# A helical minibinder against a Nocardia FHA domain-containing protein

The site on this FHA domain-containing protein from Nocardia posed a mixed chemical problem. A binder had to accommodate a charged arginine, several nonpolar side chains and a loop with exposed backbone groups, all on one surface.

Target sequence: MKVRFIGGESGGDGSPRLYASDRDTLVVQGWKTSSADQIEIPHRLLAFAEPGTCLHGLRDTGHGTFLLDGDPLTDPEALEIMQIPDHEAAVEISIGVEVRPDAVATGG

Starting binder, 83 residues: SEEEALFAELAEGPTPELGKEAVRILARAAGKEAEVDVNDPDSVHRLFAALVKDDDLSPRAEYLLDRMSGAIVQYIQYLRANQ

Predicted structure:
């Protein structure tokens, strides 16, 4: 799987980043949590996503970050490109798909 | 101040109304109020992205962006879910 860097704040080792894949997924690099399918990302990281990108299930930590669930990134080609530090991880997310329709059905 | 009241309310849980107000306050502080459509998720996203990338924000605009970024992102998600 090929990945293309689309944005992130620069800042030494371990800066969270956004990548676009060659299969209509978003690949998000952030800080590890206790779960392999969840990472922590700064609020500002999402400013670098394309307008129209829809990420569901973001949970605000109250400390300037979100928790984000996704499929753990294990693809060797992507990992070779990204060079993720040991204290970070990445998840892959299908753009525009949410598996919790009841969360969307609340009135606005 | 009015902003401190907003931040206290946001800390208890952002609502769409609070998120919309956060966008208006930030746009006004950044001098971009005429450029944003607070009901259009793409417009709000473009404002947010422009401000995050702007190296010349006033101290007030930078402070507000830092304090309200979570609420603004959640408001964008709300707008997209309710298009």
């Amino acid at each position: 799987m090929k990945v293309r860097f689309i944005g992130g704040e620069s800042g030494g080792d371990g800066s969270p980043r956004l990548y676009a894949s060659d299969r209509d997924t978003l690949v998000v690099q952030g800080w590890k949590t206790s779960s392999a399918d969840q990472i922590e990302i700064p609020h500002r990281l999402l400013a670098f996503a394309e307008p129209g990108t829809c990420l569901h299930g973001l949970r605000d930590t109250g400390h300037g970050t979100f928790l984000l669930d996704g499929d753990p990134l294990t693809d060797p080609e992507a990992l070779e490109i990204m060079q993720i530090p040991d204290h970070e991880a990445a998840v892959e997310i299908s753009i525009g798909v949410e598996v919790r329709p009841d969360a969307v059905a609340t009135g606005g | 101040s009015e902003e401190e009241a907003l931040f206290a309310e946001l800390a208890e849980g952002p609502t769409p109304e609070l998120g919309k107000e956060a966008v208006r306050i930030l746009a006004r502080a950044a001098g971009k109020e005429a450029e944003v459509d607070v009901n259009d998720p793409d417009s709000v996203h473009r404002l947010f992205a422009a401000l995050v990338k702007d190296d010349d924000l006033s101290p007030r605009a930078e402070y507000l962006l830092d304090r309200m970024s979570g609420a603004i992102v959640q408001y964008i998600q709300y707008l997209r879910a309710n298009q």

All structures and binding effects described here were computed, not measured. The binder met the target through its helices 3 and 4. Each step altered the working design, the best one up to that point. Residues belong to the binder unless labelled as the target's.

## The rim and the target's loop

The first step was R46L+K53L+D66Q+Q74E. R46 had grazed target P51, K53 and Q74 had rested on target F48 and F66 respectively, and D66 had formed a salt bridge with target R44. The variant was predicted to grip more loosely than the working design. Both leucines made contact, but the bridge vanished and E74 lay near target D60. Lost attraction and added repulsion probably both contributed.

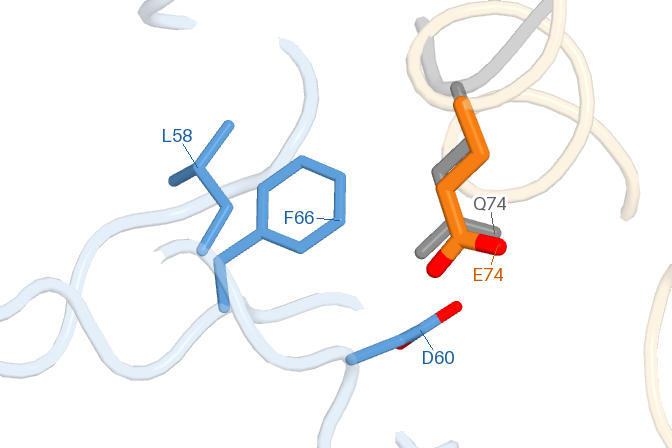
Q74E beside target L58, D60 and F66, with the old side chain gray, the new one orange and target residues blue. Dashes in these pictures mark polar contacts in a single prediction; the text follows the consensus of the predictions, so the two can differ.

H45V+R80N replaced two residues that hydrogen-bonded to the loop backbone, H45 at target A49 and R80 at target T53. Modelled binding appeared diminished. N80 kept the arginine's contacts, whereas V45 barely reached the loop, making the lost histidine the likelier cause.

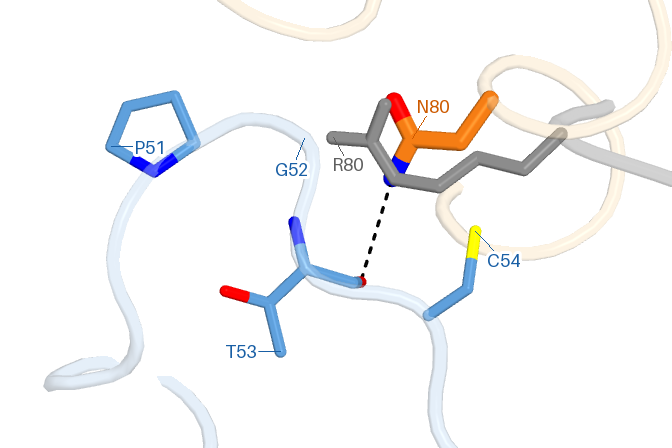
R80N beside target P51, G52, T53 and C54.

In D42Y+L65E+Q77Y+Y78K, D42 and Q77 had bonded to the backbone of target G52 and L55 respectively, L65 had leaned on target R44, and Y78 had no steady contact. The computed verdict was unfavorable. The binder shifted, both new tyrosines found contacts, and E65 bridged to target R44 while E62 ceased to. The new bridge may simply have displaced the old.

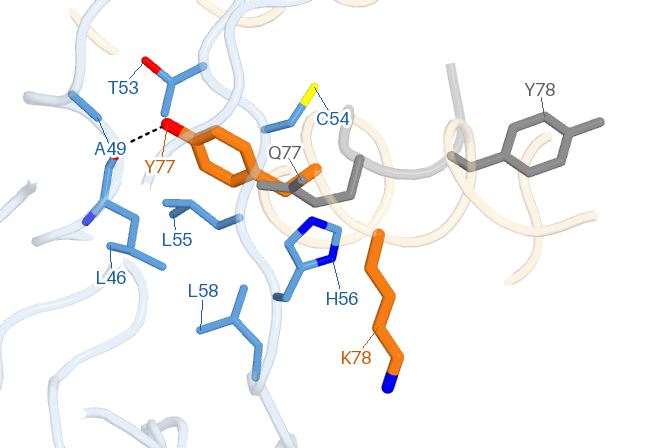
Q77Y and Y78K, with target L46, T53, C54 and L55.

R80Y removed the arginine that lay on target G52 and bonded to target T53. Predicted binding came out stronger, and this became the working design. Y80 covered target P51 and G52 and bonded to the latter's backbone, while Q77 gained contacts with target T53 and C54. A flat ring with a hydroxyl plausibly suited this proline–glycine stretch, offering both packing and a polar partner.

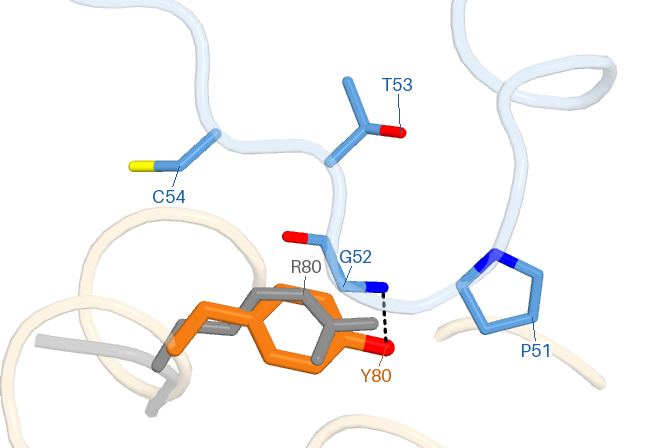
R80Y beside target P51, G52, T53 and C54.

## The central face and its surroundings

Next came E62Y+S69E+V73Y+A81L. E62 had bridged to target R44, S69 had bonded to target H43, V73 had touched target L46 and F66, and A81 had no steady partner. The binder was expected to hold far more loosely. E69 took up a bridge to target R44, and Y73 and L81 added contacts, but H45, A49 and L65 lost packing. The larger central side chains may have propped the surfaces apart.

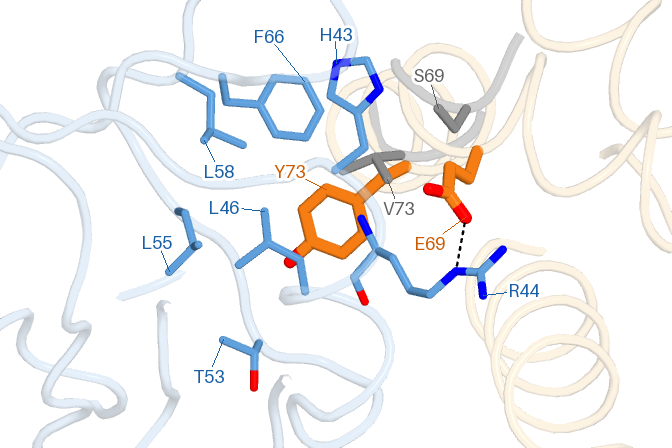
V73Y and S69E, with target H43, R44, L46, L58 and F66.

F48Y added a hydroxyl to the binder ring lying against target A47. Binding appeared unaffected in the model, and the substitution was not kept. Y48 packed in the same place, its hydroxyl apparently finding no partner on the target.

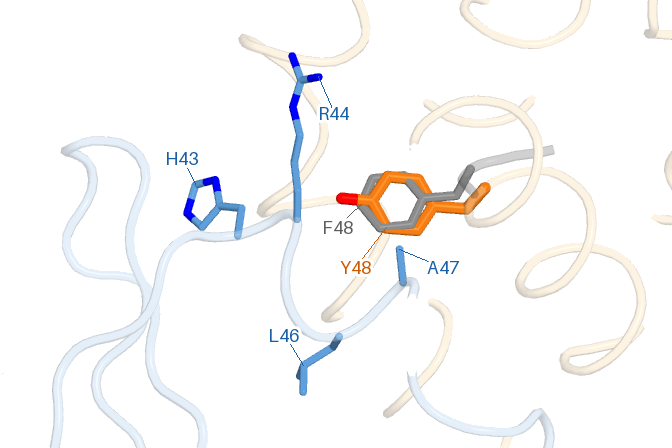
F48Y near target H43, R44, L46 and A47.

F7I+F48Y paired that substitution with one in helix 1, where F7 had no steady target contact. The prediction was favorable, and both were carried forward. Y48 still lay on target A47, and I7 stayed off the target. As in the preceding step, Y80 gained contact with target C54 and S69 lost its hydrogen bond. Since F48Y alone had been neutral, F7I or the pairing seemed responsible, though the contacts did not explain how.

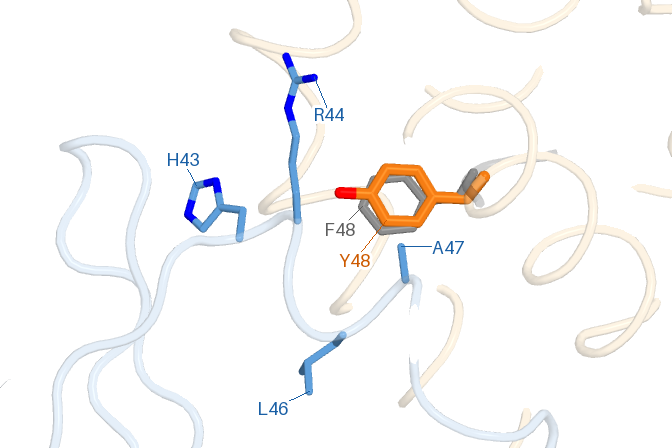
F48Y, from the F7I+F48Y variant, near target R44 and A47.

R67A shortened a helix 4 residue with no steady target partner. Computed binding came out about equal, and R67 stayed. The alanine made no contact either, suggesting that the position mattered little to recognition.

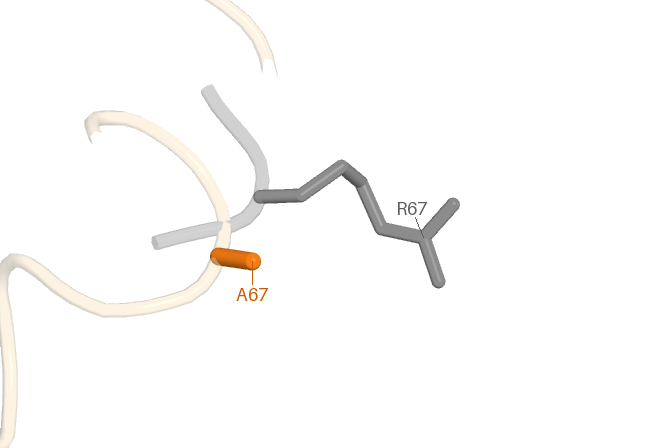
R67A, with no target residue close enough to draw.

R46E reversed a charge on helix 3, at a residue by then without steady target contact. The predicted grip was about as tight as before, and the working design was unchanged. E46 also stayed clear, probably too distant for its charge to matter.

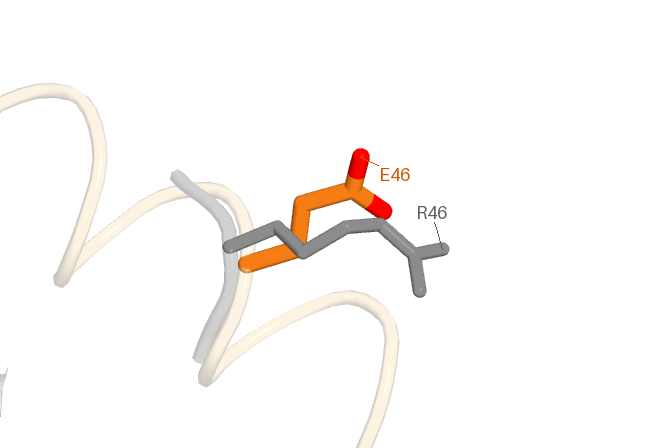
R46E, with no target residue within drawing range.

## The target's R44 helix and F66 strand

V52T+E62A altered the valine nestled among target R44, A47 and F48, along with a glutamate bridged to target R44. Modelled binding appeared reduced. The more polar T52 no longer touched target F48, and A62 made no contact. Either loss could have been responsible.

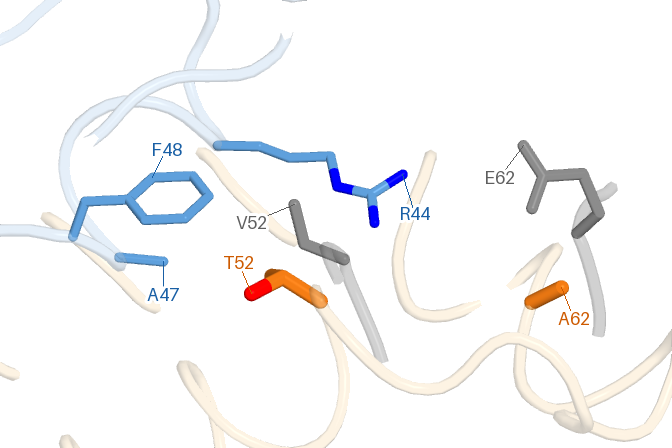
V52T and E62A beside target R44, A47 and F48.

Of the residues replaced in A5E+L10I+R46E+Q74L, only Q74 had steadily touched the target, at its F66. The computed verdict was beneficial, and all four substitutions joined the working design. L74 kept that contact, while the others stayed off the target. Leucine plausibly suited the aromatic ring better than a polar amide, but it was never tested alone, and the helix 1 substitutions could have contributed.

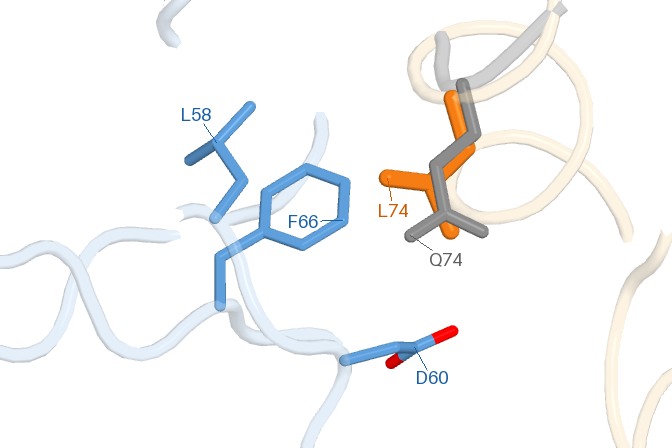
Q74L beside target L58, D60 and F66.

D66E+Q77I followed. D66 had bridged to target R44, and Q77 had bonded to the backbone of target T53 and L55 while packing on target C54 and L58. Predicted binding came out weaker. E66 preserved the bridge, but I77 only brushed the target, and Y80 lost touch with target C54. The likelier cost was the glutamine's hydrogen bonds, which an isoleucine side chain cannot make.

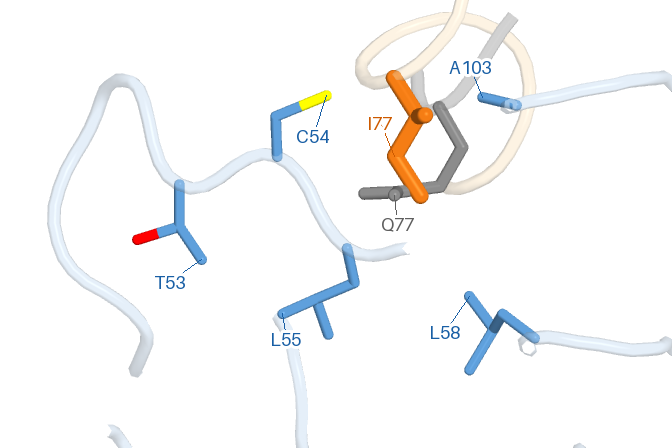
Q77I beside target T53, C54, L55 and L58.

E62R+G70R replaced an acidic partner of target R44 and a glycine whose backbone bonded to target H43. The binder was predicted to grip far more loosely. R70 gained a bridge to target D60, but R62 made no contact, and L65 and L74 lost their packing. Like charge near target R44 and bulk at a close approach were both plausible causes.

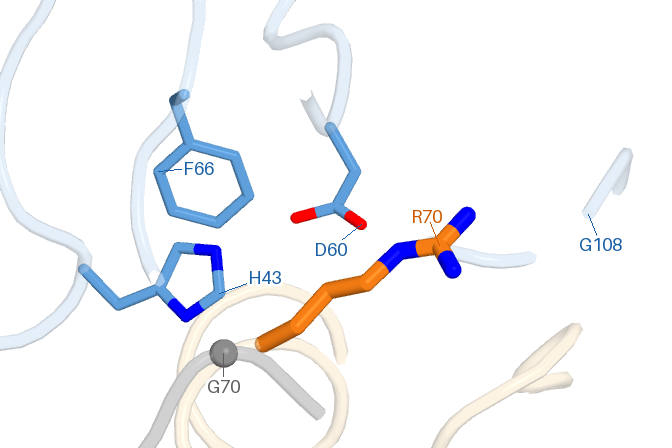
G70R beside target H43, D60 and F66.

V52F+S69H enlarged the valine lying against target R44, A47 and F48 and the serine against target H43. Binding appeared greatly diminished in the model. The binder adopted a different pose, with both new rings on target P51, suggesting that the original arrangement lacked room for one or both.

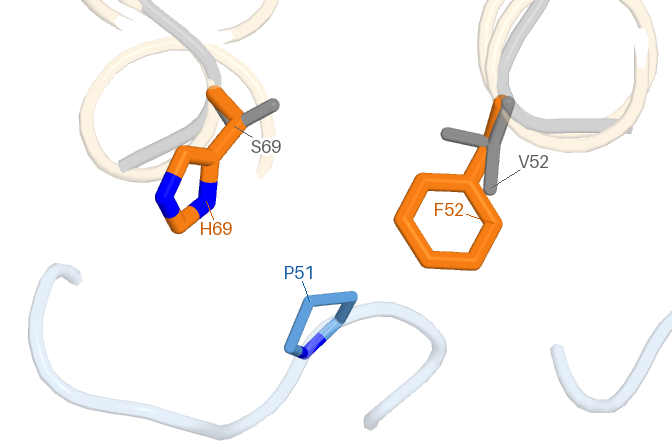
V52F and S69H near target P51, with the old binder laid onto the new pose.

V52D put a charge in place of that same nonpolar valine. The predicted effect was detrimental. D52 gained a salt bridge and a backbone hydrogen bond to target R44, yet lost target F48, and H45, A49 and K53 lost packing too. The polar gains apparently could not repay the cost of disrupting a nonpolar patch.

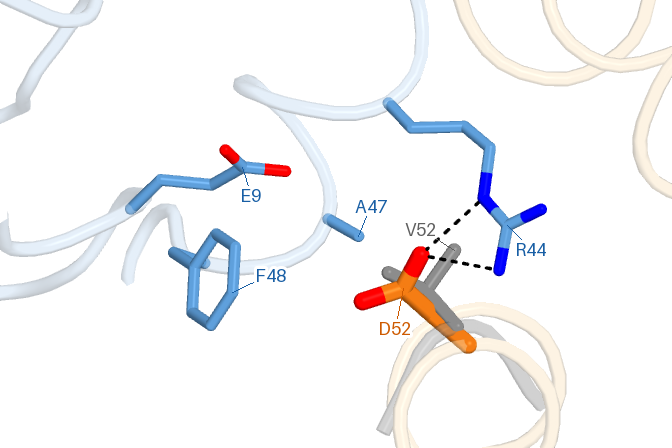
V52D with target R44, A47 and F48.

In L65V+D66N+L74F+Y80F, L65 and D66 had engaged target R44, L74 had touched target F66, and Y80 had bonded to target G52. Computed binding came out weaker. The binder shifted, V65 and N66 merely grazed the target, F74 lost contact, and F80 packed without a hydrogen bond. New polar contacts, including a bridge from D55 to target R44, seemingly failed to compensate.

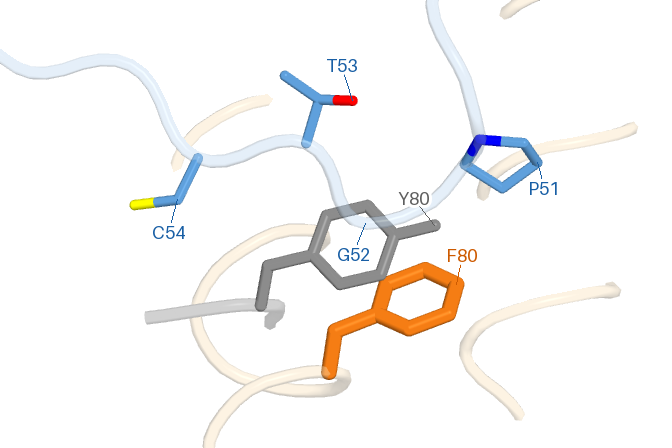
Y80F beside target P51, G52, T53 and C54.

## The interface as a whole

The best design carried A5E+F7I+L10I+R46E+F48Y+Q74L+R80Y. It was predicted to bind far better than the starting design, with a confidently modelled interface.

Final binder: SEEEELIAEIAEGPTPELGKEAVRILARAAGKEAEVDVNDPDSVHELYAALVKDDDLSPRAEYLLDRMSGAIVLYIQYLYANQ

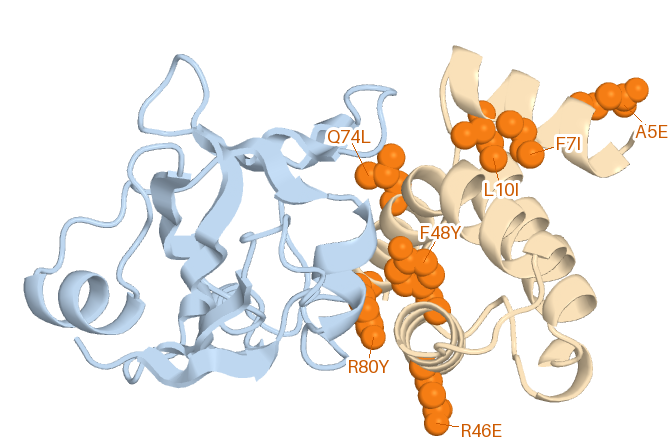
The final complex, with the target pale blue, the binder pale orange and side chains that differ from the start as orange spheres.

The predictions favored acidic residues at binder positions 62 and 66, with L65 alongside, to hold target R44. Along the target's loop they favored side chains that both packed and bonded to backbone: histidine at 45, glutamine at 77 and, most clearly, tyrosine at 80. Nonpolar contact came from a compact valine at 52, either phenylalanine or tyrosine at 48, and V73 and L74 against target F66.

They disfavored charge at 52 and, judging only from combined substitutions, bulk at 52, 69, 70 and 73, an acid at 74 near target D60, and removal of the acids facing target R44. New salt bridges did not rescue variants that gave up existing packing.